How does a small protein hold on to a surface that mixes greasy side chains with charges of both signs? This site on a Clostridium hemagglutinin has leucine, valine and tyrosine to cover, close to acids and lysines that are costly to bury without partners. The binder is a nanobody, numbered sequentially along its chain. Every structure and every effect on binding here is computed, and none is measured.

Target: MSEFFKTEFGGTIKNGLNKTKQQFQGQSIYEVTNKIDSPYLKKGDQLYLDNLHKDHIEVFDKRGNAKAVLNLDGTLNVSKTESALKEGRKIGK

Starting nanobody: QVQLVESGGGLVQAEGSLRLSCLVSGDTIEIAVMGWYRQAPGKQREFVARIYLEVEIKYADSVRGRFTISKDNSKKTLYLQMGSLQPEDTAVYYCRLVRRGEYWGQGTQVTVSS

Co-folded model of the target and the binder:
């Protein structure tokens, strides 16, 4: 996450995130606590940096259901988003 | 159970217009990737248009500028407005939804006469 927060997108959203004590797949879960300038991130959403390749952000809604997969520049990764939605991926499952 | 039912197909003359609808039952469509695909006789099914969160819209190059995808989350309906239709647009058009699985409708026939 520290390298991601040094990017333009990561730096832009950092102040709208709160690091929780929870982890998923060995990565810390961050919660969106303030308004962020992104159509994919709303207050209450949850996200983490992918643990395998560390090259995308997995986003979940406040109920923990898969919502989006973002590239590190904040753009939507459509194919990974479709995979997450098709699988019905859920945090804590 | 999630079901998708397309409607609005038919026979139309070249340069004409049609509006397709896809009614979804069994789930919400707000957080779902939805799209239209088509299959002409003897060809593979091909991508036409996709929409996600009303802001991620993509079209196949062959339909860009002529077709418009949209949806109404409260009516659980996906739309495809097709304009400037040509004979090569003749196909069965399928609705696709991706959320907790992948679902397809039965298709609706669009036939464009010259």
């Amino acid at each position: 996450m520290s390298e991601f927060f040094k990017t333009e997108f990561g730096g832009t959203i950092k102040n709208g995130l709160n690091k929780t004590k929870q982890q998923f797949q060995g990565q810390s879960i961050y919660e969106v606590t303030n308004k962020i300038d992104s159509p994919y991130l709303k207050k209450g959403d949850q996200l983490y940096l992918d643990n395998l390749h560390k090259d995308h952000i997995e986003v979940f809604d406040k109920r923990g259901n898969a919502k989006a997969v973002l590239n590190l520049d904040g753009t939507l990764n459509v194919s990974k988003t479709e995979s997450a939605l098709k699988e019905g991926r859920k945090i804590g499952k | 159970q999630v079901q998708l039912v397309e409607s609005g197909g038919g026979l139309v003359q070249a340069e004409g217009s049609l509006r397709l609808s896809c009614l979804v039952s069994g789930d919400t469509i707000e957080i779902a990737v939805m799209g239209w695909y088509r299959q002409a006789p003897g060809k593979q099914r091909e991508f036409v248009a996709r929409i996600y969160l009303e802001v991620e819209i993509k079209y196949a190059d062959s339909v860009r500028g002529r077709f418009t995808i949209s949806k109404d989350n409260s009516k659980k309906t996906l739309y495809l407005q097709m304009g400037s239709l040509q004979p090569e647009d003749t196909a069965v058009y399928y609705c696709r939804l991706v959320r907790r699985g992948e679902y397809w409708g039965q298709g609706t026939q669009v036939t464009v006469s010259s």

The site combines a target helix carrying Val78, Thr81, Glu82, Leu85 and Lys86, a strand carrying Lys67, and loops carrying Pro39, Tyr40 and Leu76. Each step makes substitutions in the parent, the best nanobody so far.

Q: Binder Ile31, in CDR1, rests on target Lys67. Glu56, in CDR2, hydrogen-bonds to target Tyr40 and lies against it and Leu76. Is Ile31Leu/Glu56Phe predicted to bind more strongly than the starting design?

A: Yes, more strongly, and it becomes the parent. Leu31 only grazes the target, while Phe56 gives up the hydrogen bond and covers target Leu76 and Val78. A ring plausibly suits those greasy residues better than an acid, though either substitution could be responsible.

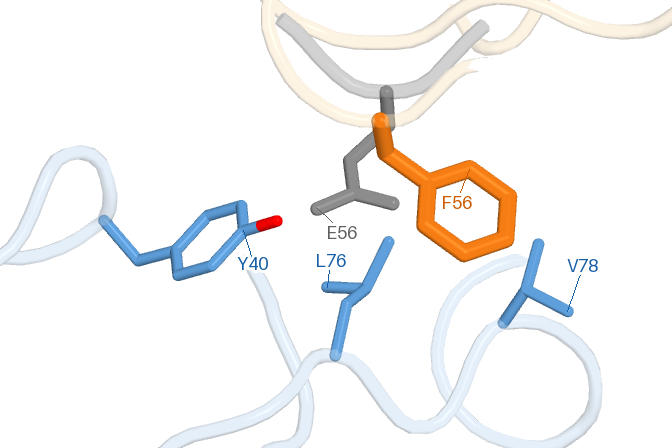
Glu56Phe, with the old side chain gray, the new one orange, and target Tyr40, Leu76 and Val78 blue. In every panel, a dashed line is a polar contact in that particular model; the discussion ignores those that don't recur across predictions.

Q: In CDR3, Arg96 forms a salt bridge with target Glu82, and Gly101 makes a backbone hydrogen bond with target Lys86. Would Arg96Lys/Gly101Asn be expected to bind more weakly or more strongly?

A: Probably neither, so the parent stays. Lys96 finds no steady partner, and Asn101 only brushes target Lys86. Binder Arg50 also loses its bridge to target Glu82. New packing, including binder Phe56 against target Tyr40 and Leu70, may compensate.

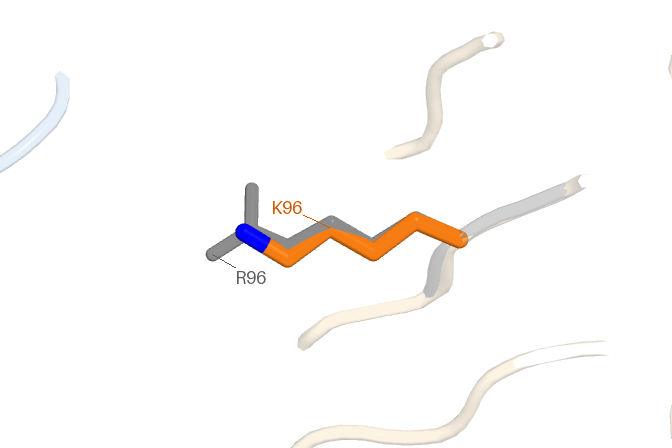
Arg96Lys, with the old binder laid onto the new pose and no target residue near enough to draw.

Q: Phe56 covers target Leu76 and Val78. How would predicted binding shift with Phe56Asn?

A: It would probably not shift, and Phe56 is kept. Asn56 still meets target Leu76, while binder Arg50 leaves target Glu82 for Val78. Evidently a neutral polar side chain can serve here as well as a ring.

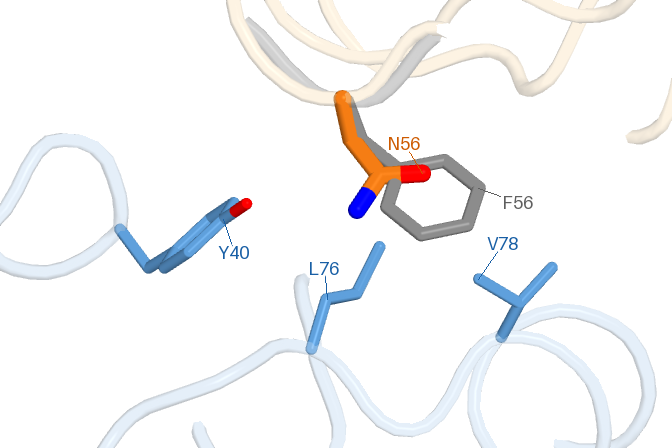
Phe56Asn beside target Tyr40, Leu76 and Val78.

Q: Phe56 lies on target Leu76 and Val78, and Glu102, in CDR3, pairs with target Lys86. What is the predicted consequence of Phe56Glu/Glu102Asp?

A: Decline. Glu56 regains its hydrogen bond to target Tyr40 and Asp102 keeps the salt bridge, but binder Arg96 loses target Glu82. An acid may sit poorly beside target Leu76, although the shorter reach of Asp102 could also matter.

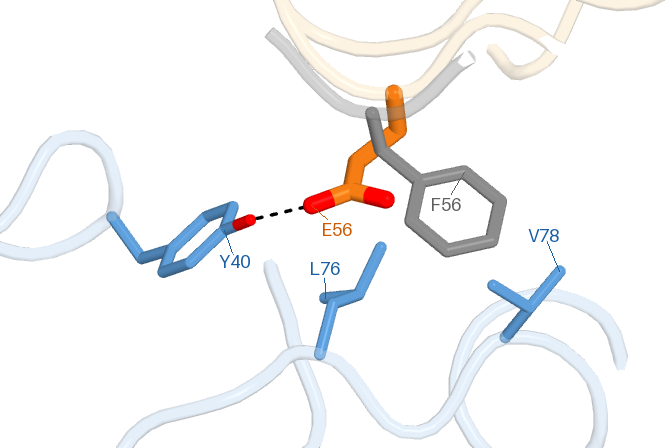
Phe56Glu beside target Tyr40, Leu76 and Val78.

Q: Tyr52, in CDR2, hydrogen-bonds to the backbone of target Lys67 and nestles against Leu76, Thr81 and Leu85. Is Tyr52Trp predicted to bind more strongly than the parent?

A: No, far more weakly. The model cannot place the variant reliably, so there are no new contacts to read. The larger indole probably fits this niche badly, and it lacks tyrosine's hydroxyl.

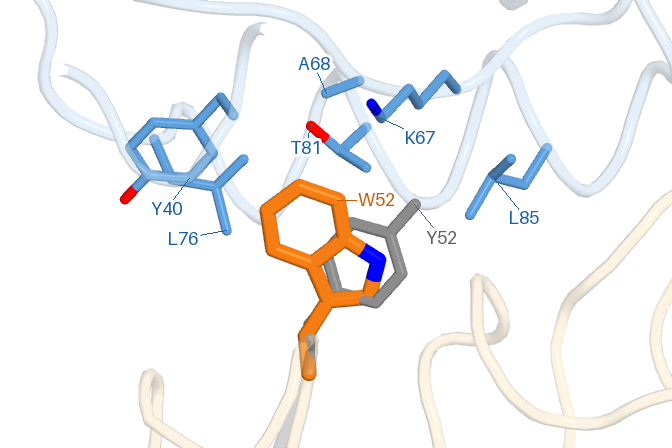
Tyr52Trp among target Tyr40, Lys67, Ala68, Leu76, Thr81 and Leu85.

Q: Phe56 sits on target Leu76 and Val78, and the backbone of Gly101 bonds to target Lys86. Would Phe56Ile/Gly101Glu be expected to weaken or strengthen binding?

A: Weaken it greatly, most likely. No dependable arrangement emerges. Branched isoleucine may fit poorly, or CDR3 may need glycine's flexibility, and this pair cannot separate the two.

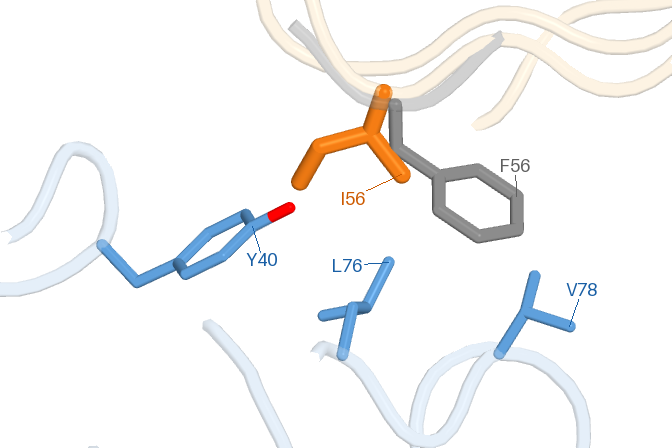
Phe56Ile, with the variant laid onto the parent's pose, near target Tyr40, Leu76 and Val78.

Q: Tyr52 bonds to the backbone of target Lys67 and contacts Leu76, Thr81 and Leu85. How would predicted binding shift with Tyr52Phe?

A: It would likely weaken sharply, with the docking left uncertain. Only the hydroxyl has been removed, which suggests that its hydrogen bond anchors the ring. Phenylalanine and tryptophan both supply greasy surface, but neither offers that group.

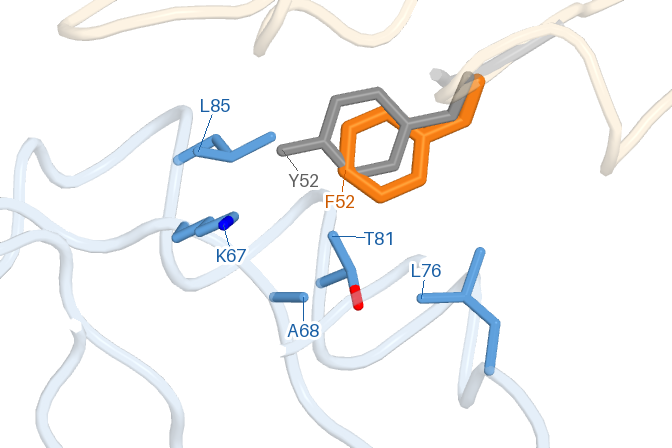
Tyr52Phe among target Lys67, Ala68, Leu76, Thr81 and Leu85.

Q: Val33, in CDR1, presses on target Glu82 and Leu85, and Arg100, in CDR3, makes a backbone hydrogen bond with that leucine. What verdict describes the predicted effect of Val33Asn/Arg100Phe?

A: Decline. Phe100 keeps the backbone bond and adds contact with target Asn65 and Gly88, and binder Arg99 pairs with target Asp61. However, Asn33 hardly reaches the helix, and binder Arg50 loses its salt bridge. Losing valine's snug packing may outweigh the additions, though neither substitution is tested alone.

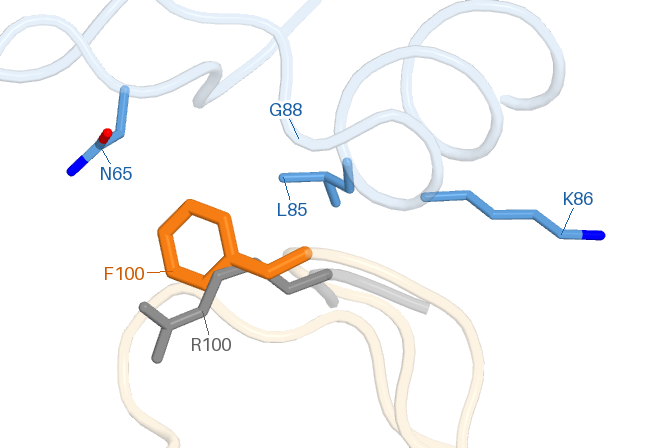
Arg100Phe near target Asn65, Leu85, Lys86 and Gly88.

Q: Val33 rests on target Glu82 and Leu85, and Arg50, in CDR2, bridges to the same glutamate. Is Val33Asn/Arg50Tyr a stronger predicted binder than the parent?

A: No, much weaker. Asn33 again makes only glancing contact, Tyr50 lies on target Val78 with no salt bridge, and binder Tyr52 loses touch with target Thr81. Disturbing two neighbours of the helix at once probably loosens the fit.

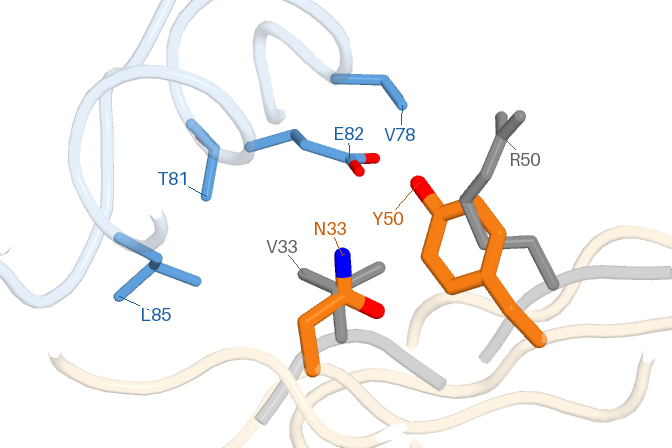
Val33Asn/Arg50Tyr facing target Val78, Thr81, Glu82 and Leu85.

Q: Val55, in CDR2, fits against target Pro39 and Tyr40. Would Val55Ile be expected to bind more weakly or more strongly?

A: Far more weakly, most likely, and the model settles on no trustworthy complex. One extra carbon may crowd the target loop, but the contacts do not explain so large an effect.

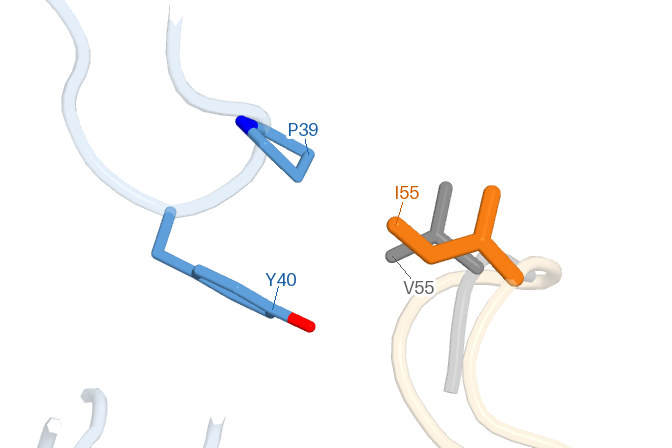
Val55Ile beside target Pro39 and Tyr40.

Q: Leu53, also in CDR2, leans on target Tyr40. How would predicted binding shift with Leu53Gly?

A: It would probably hold level, and the parent is retained. Gly53 makes no lasting contact, while binder Tyr52 picks up target Tyr40 and Ala68 and lets go of Leu85. That adjustment may cover for the missing leucine.

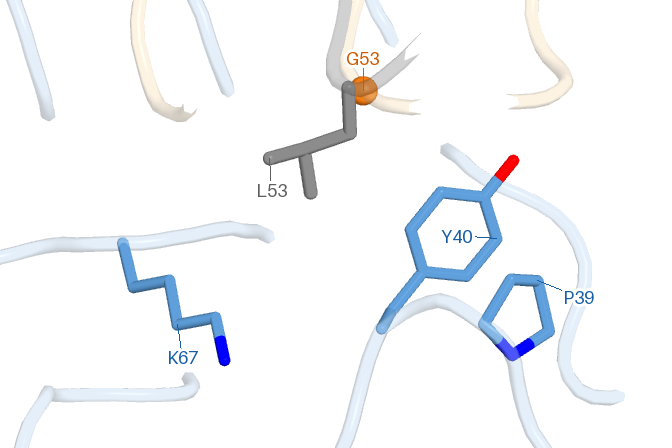
Leu53Gly near target Pro39, Tyr40 and Lys67.

Q: Arg50 forms a salt bridge with target Glu82. What is predicted for Arg50Tyr alone?

A: Decline. Tyr50 rests on target Val78 instead. Earlier variants lose this bridge at no net cost while keeping the arginine, so its nearby charge or flexibility may matter more than the bridge itself. The drop is milder than with Val33Asn added, which implicates that substitution too.

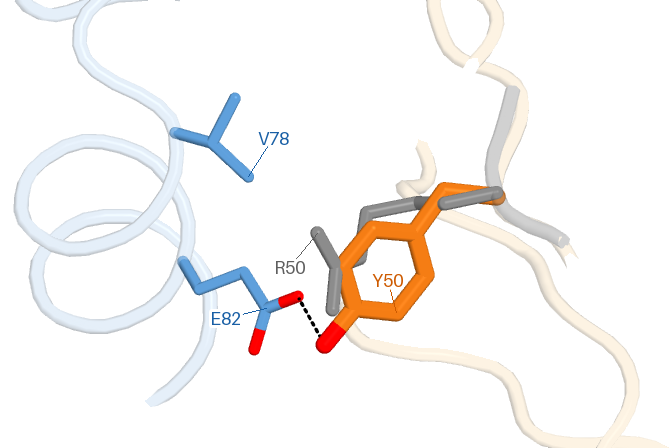
Arg50Tyr beside target Val78 and Glu82.

Q: Leu53 touches target Tyr40, and Phe56 covers target Leu76 and Val78. Is Leu53Phe/Phe56Ser predicted to bind more strongly?

A: No, more weakly. Phe53 spreads over target Pro39, Tyr40 and Lys67, but Ser56 only skims the surface, and binder Arg50 moves from target Glu82 to Val78. Serine may be too small to cover target Leu76 as asparagine does, or the new ring may be too bulky.

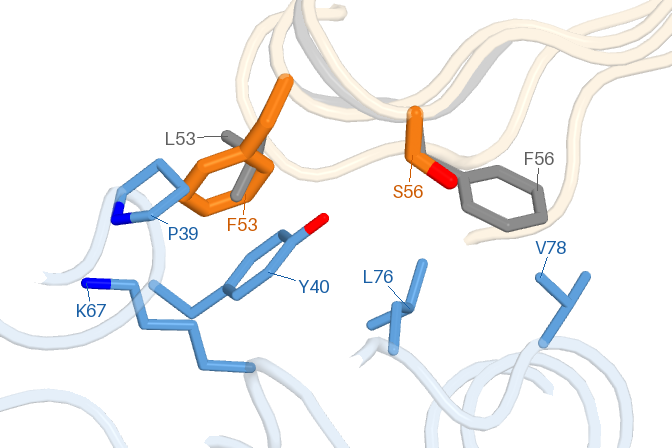
Leu53Phe/Phe56Ser near target Pro39, Tyr40, Lys67, Leu76 and Val78.

Q: Lys58, in CDR2, has no consistent contact with the target. Would Lys58Glu be expected to weaken or strengthen binding?

A: Strengthen it, most likely, and this variant becomes the parent. Glu58 merely grazes target Val78, so direct contact explains little. Binder Arg96 no longer sits close to the like charge of target Lys86, and a less positive binder may better suit this lysine-rich target.

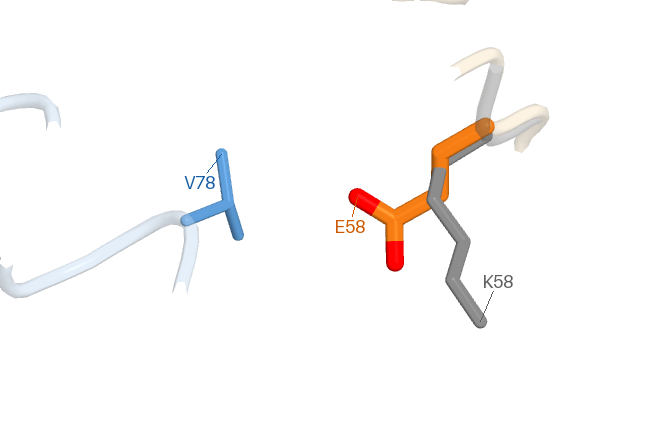
Lys58Glu near target Val78.

Q: In this parent, Val98 of CDR3 lies against target Glu82 and Lys86. How would predicted binding shift with Val98Ser?

A: It would likely weaken. Ser98 scarcely meets the helix. Binder Arg100 and Gly101 lose their backbone bonds and Arg50 its salt bridge, although Arg99 gains a backbone bond to target Lys86. Valine seems to hold CDR3 in register.

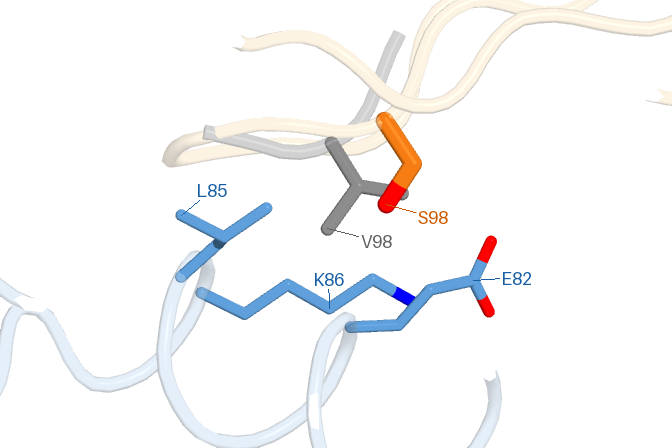
Val98Ser facing target Glu82, Leu85 and Lys86.

Q: Arg96 pairs with target Glu82, while Arg99 only brushes target Leu85. What is the predicted consequence of Arg96Glu/Arg99Ala, in brief?

A: Steep decline, with no credible placement on the target. Lysine at binder position 96 is tolerated even without a bridge, so repulsion between the new acid and target Glu82 is a likely cause. A share for Arg99Ala cannot be excluded.

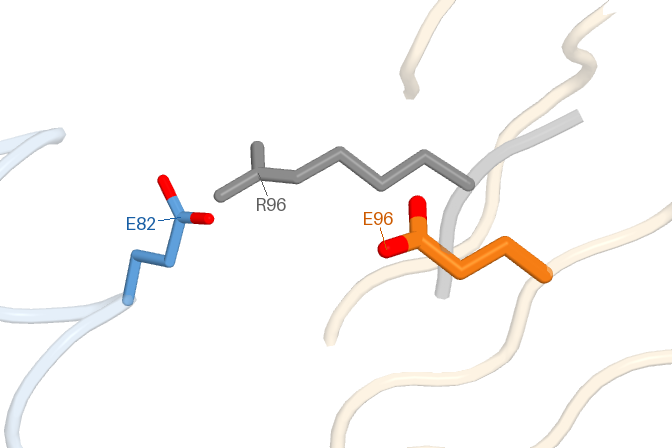
Arg96Glu beside target Glu82.

Q: Val33 now rests on target Glu82. Is Val33Arg predicted to bind more strongly than the parent?

A: No, far more weakly, and its position on the target is unresolved. Arginine could in principle pair with the acid, but binder Arg50 and Arg96 already do. The spot probably has room only for something compact.

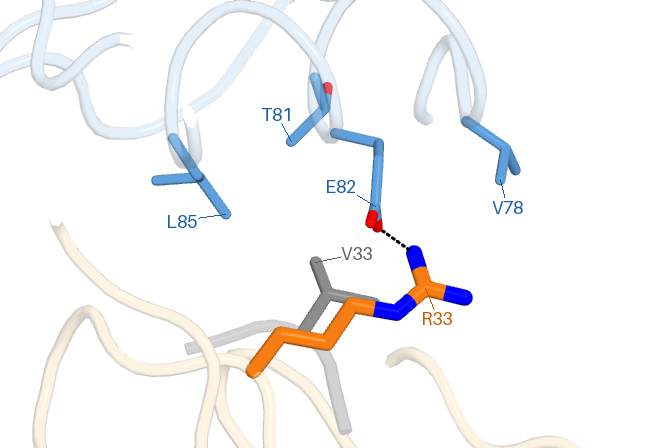
Val33Arg facing target Val78, Thr81, Glu82 and Leu85.

Q: Arg100 and Gly101 make backbone hydrogen bonds with target Leu85 and Lys86, respectively. Would Arg100Tyr/Gly101Glu be expected to bind more weakly or more strongly?

A: More weakly, most likely. Both bonds go, and binder Glu102 loses its salt bridge to target Lys86, whose backbone now bonds to binder Arg99. Phenylalanine at position 100 keeps its bond, whereas asparagine at 101 does not, so replacing glycine is the likelier cause of the slip.

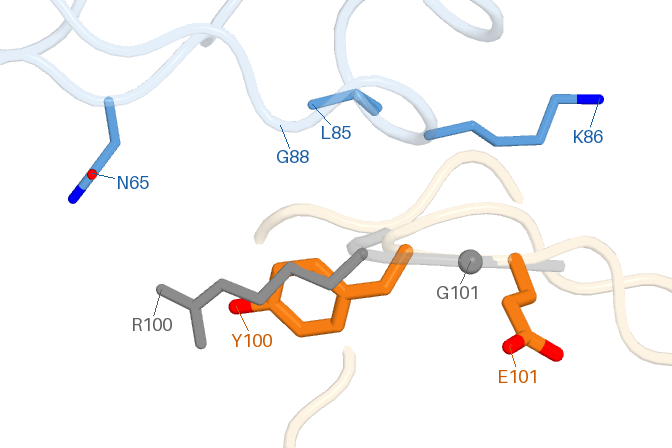
Arg100Tyr/Gly101Glu near target Asn65, Leu85, Lys86 and Gly88.

Q: Leu31 lightly touches target Asp61 and Leu85, and Phe56 covers target Leu76 and Val78. How would predicted binding shift with Leu31Asn/Phe56Asp?

A: It would likely weaken. Asn31 remains marginal, and Asp56 hydrogen-bonds to target Tyr40 while touching Leu76. Binder Arg50 loses its bridge, and Arg96 again approaches target Lys86. Since neutral asparagine is tolerated at 56, the negative charge is a reasonable suspect, though Leu31Asn may contribute.

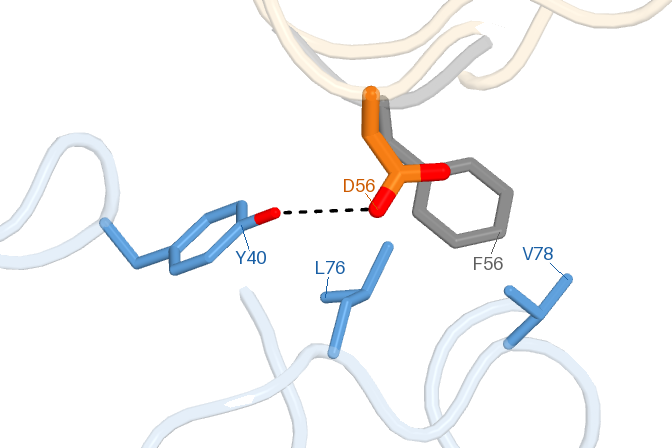
Phe56Asp beside target Tyr40, Leu76 and Val78.

The best design overall carries Ile31Leu/Glu56Phe/Lys58Glu. It is predicted to bind far better than the start, with moderate confidence in the modelled interface.

Final nanobody: QVQLVESGGGLVQAEGSLRLSCLVSGDTIELAVMGWYRQAPGKQREFVARIYLEVFIEYADSVRGRFTISKDNSKKTLYLQMGSLQPEDTAVYYCRLVRRGEYWGQGTQVTVSS

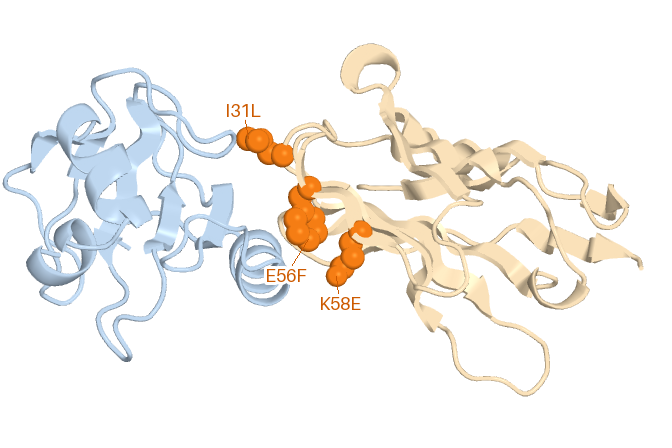
The whole final complex, with the target pale blue, the binder pale orange and the side chains that differ from the start as orange spheres.

What does this target want from a binder? The predictions favor tyrosine at binder position 52, bonded to the backbone of target Lys67 with its ring among Leu76, Thr81 and Leu85. They favor compact valines at binder positions 33 and 98 against the helix, and at 55 against target Pro39 and Tyr40. Binder position 56 does best with a neutral side chain that covers target Leu76, either phenylalanine or asparagine, while 53 can do without its leucine.

Among the charges, the predictions favor binder Arg50 and a positive residue at 96 near target Glu82, binder Glu102 opposite target Lys86, and glutamate over lysine at peripheral position 58. Binder Gly101 appears to help CDR3 keep its backbone bonds to the target helix. They disfavor replacing binder Tyr52 even with another aromatic, enlarging Val33 or Val55, and making Val33 or Val98 polar. Acids at binder positions 56, 96 and 101 also look best avoided, though that evidence comes from paired substitutions.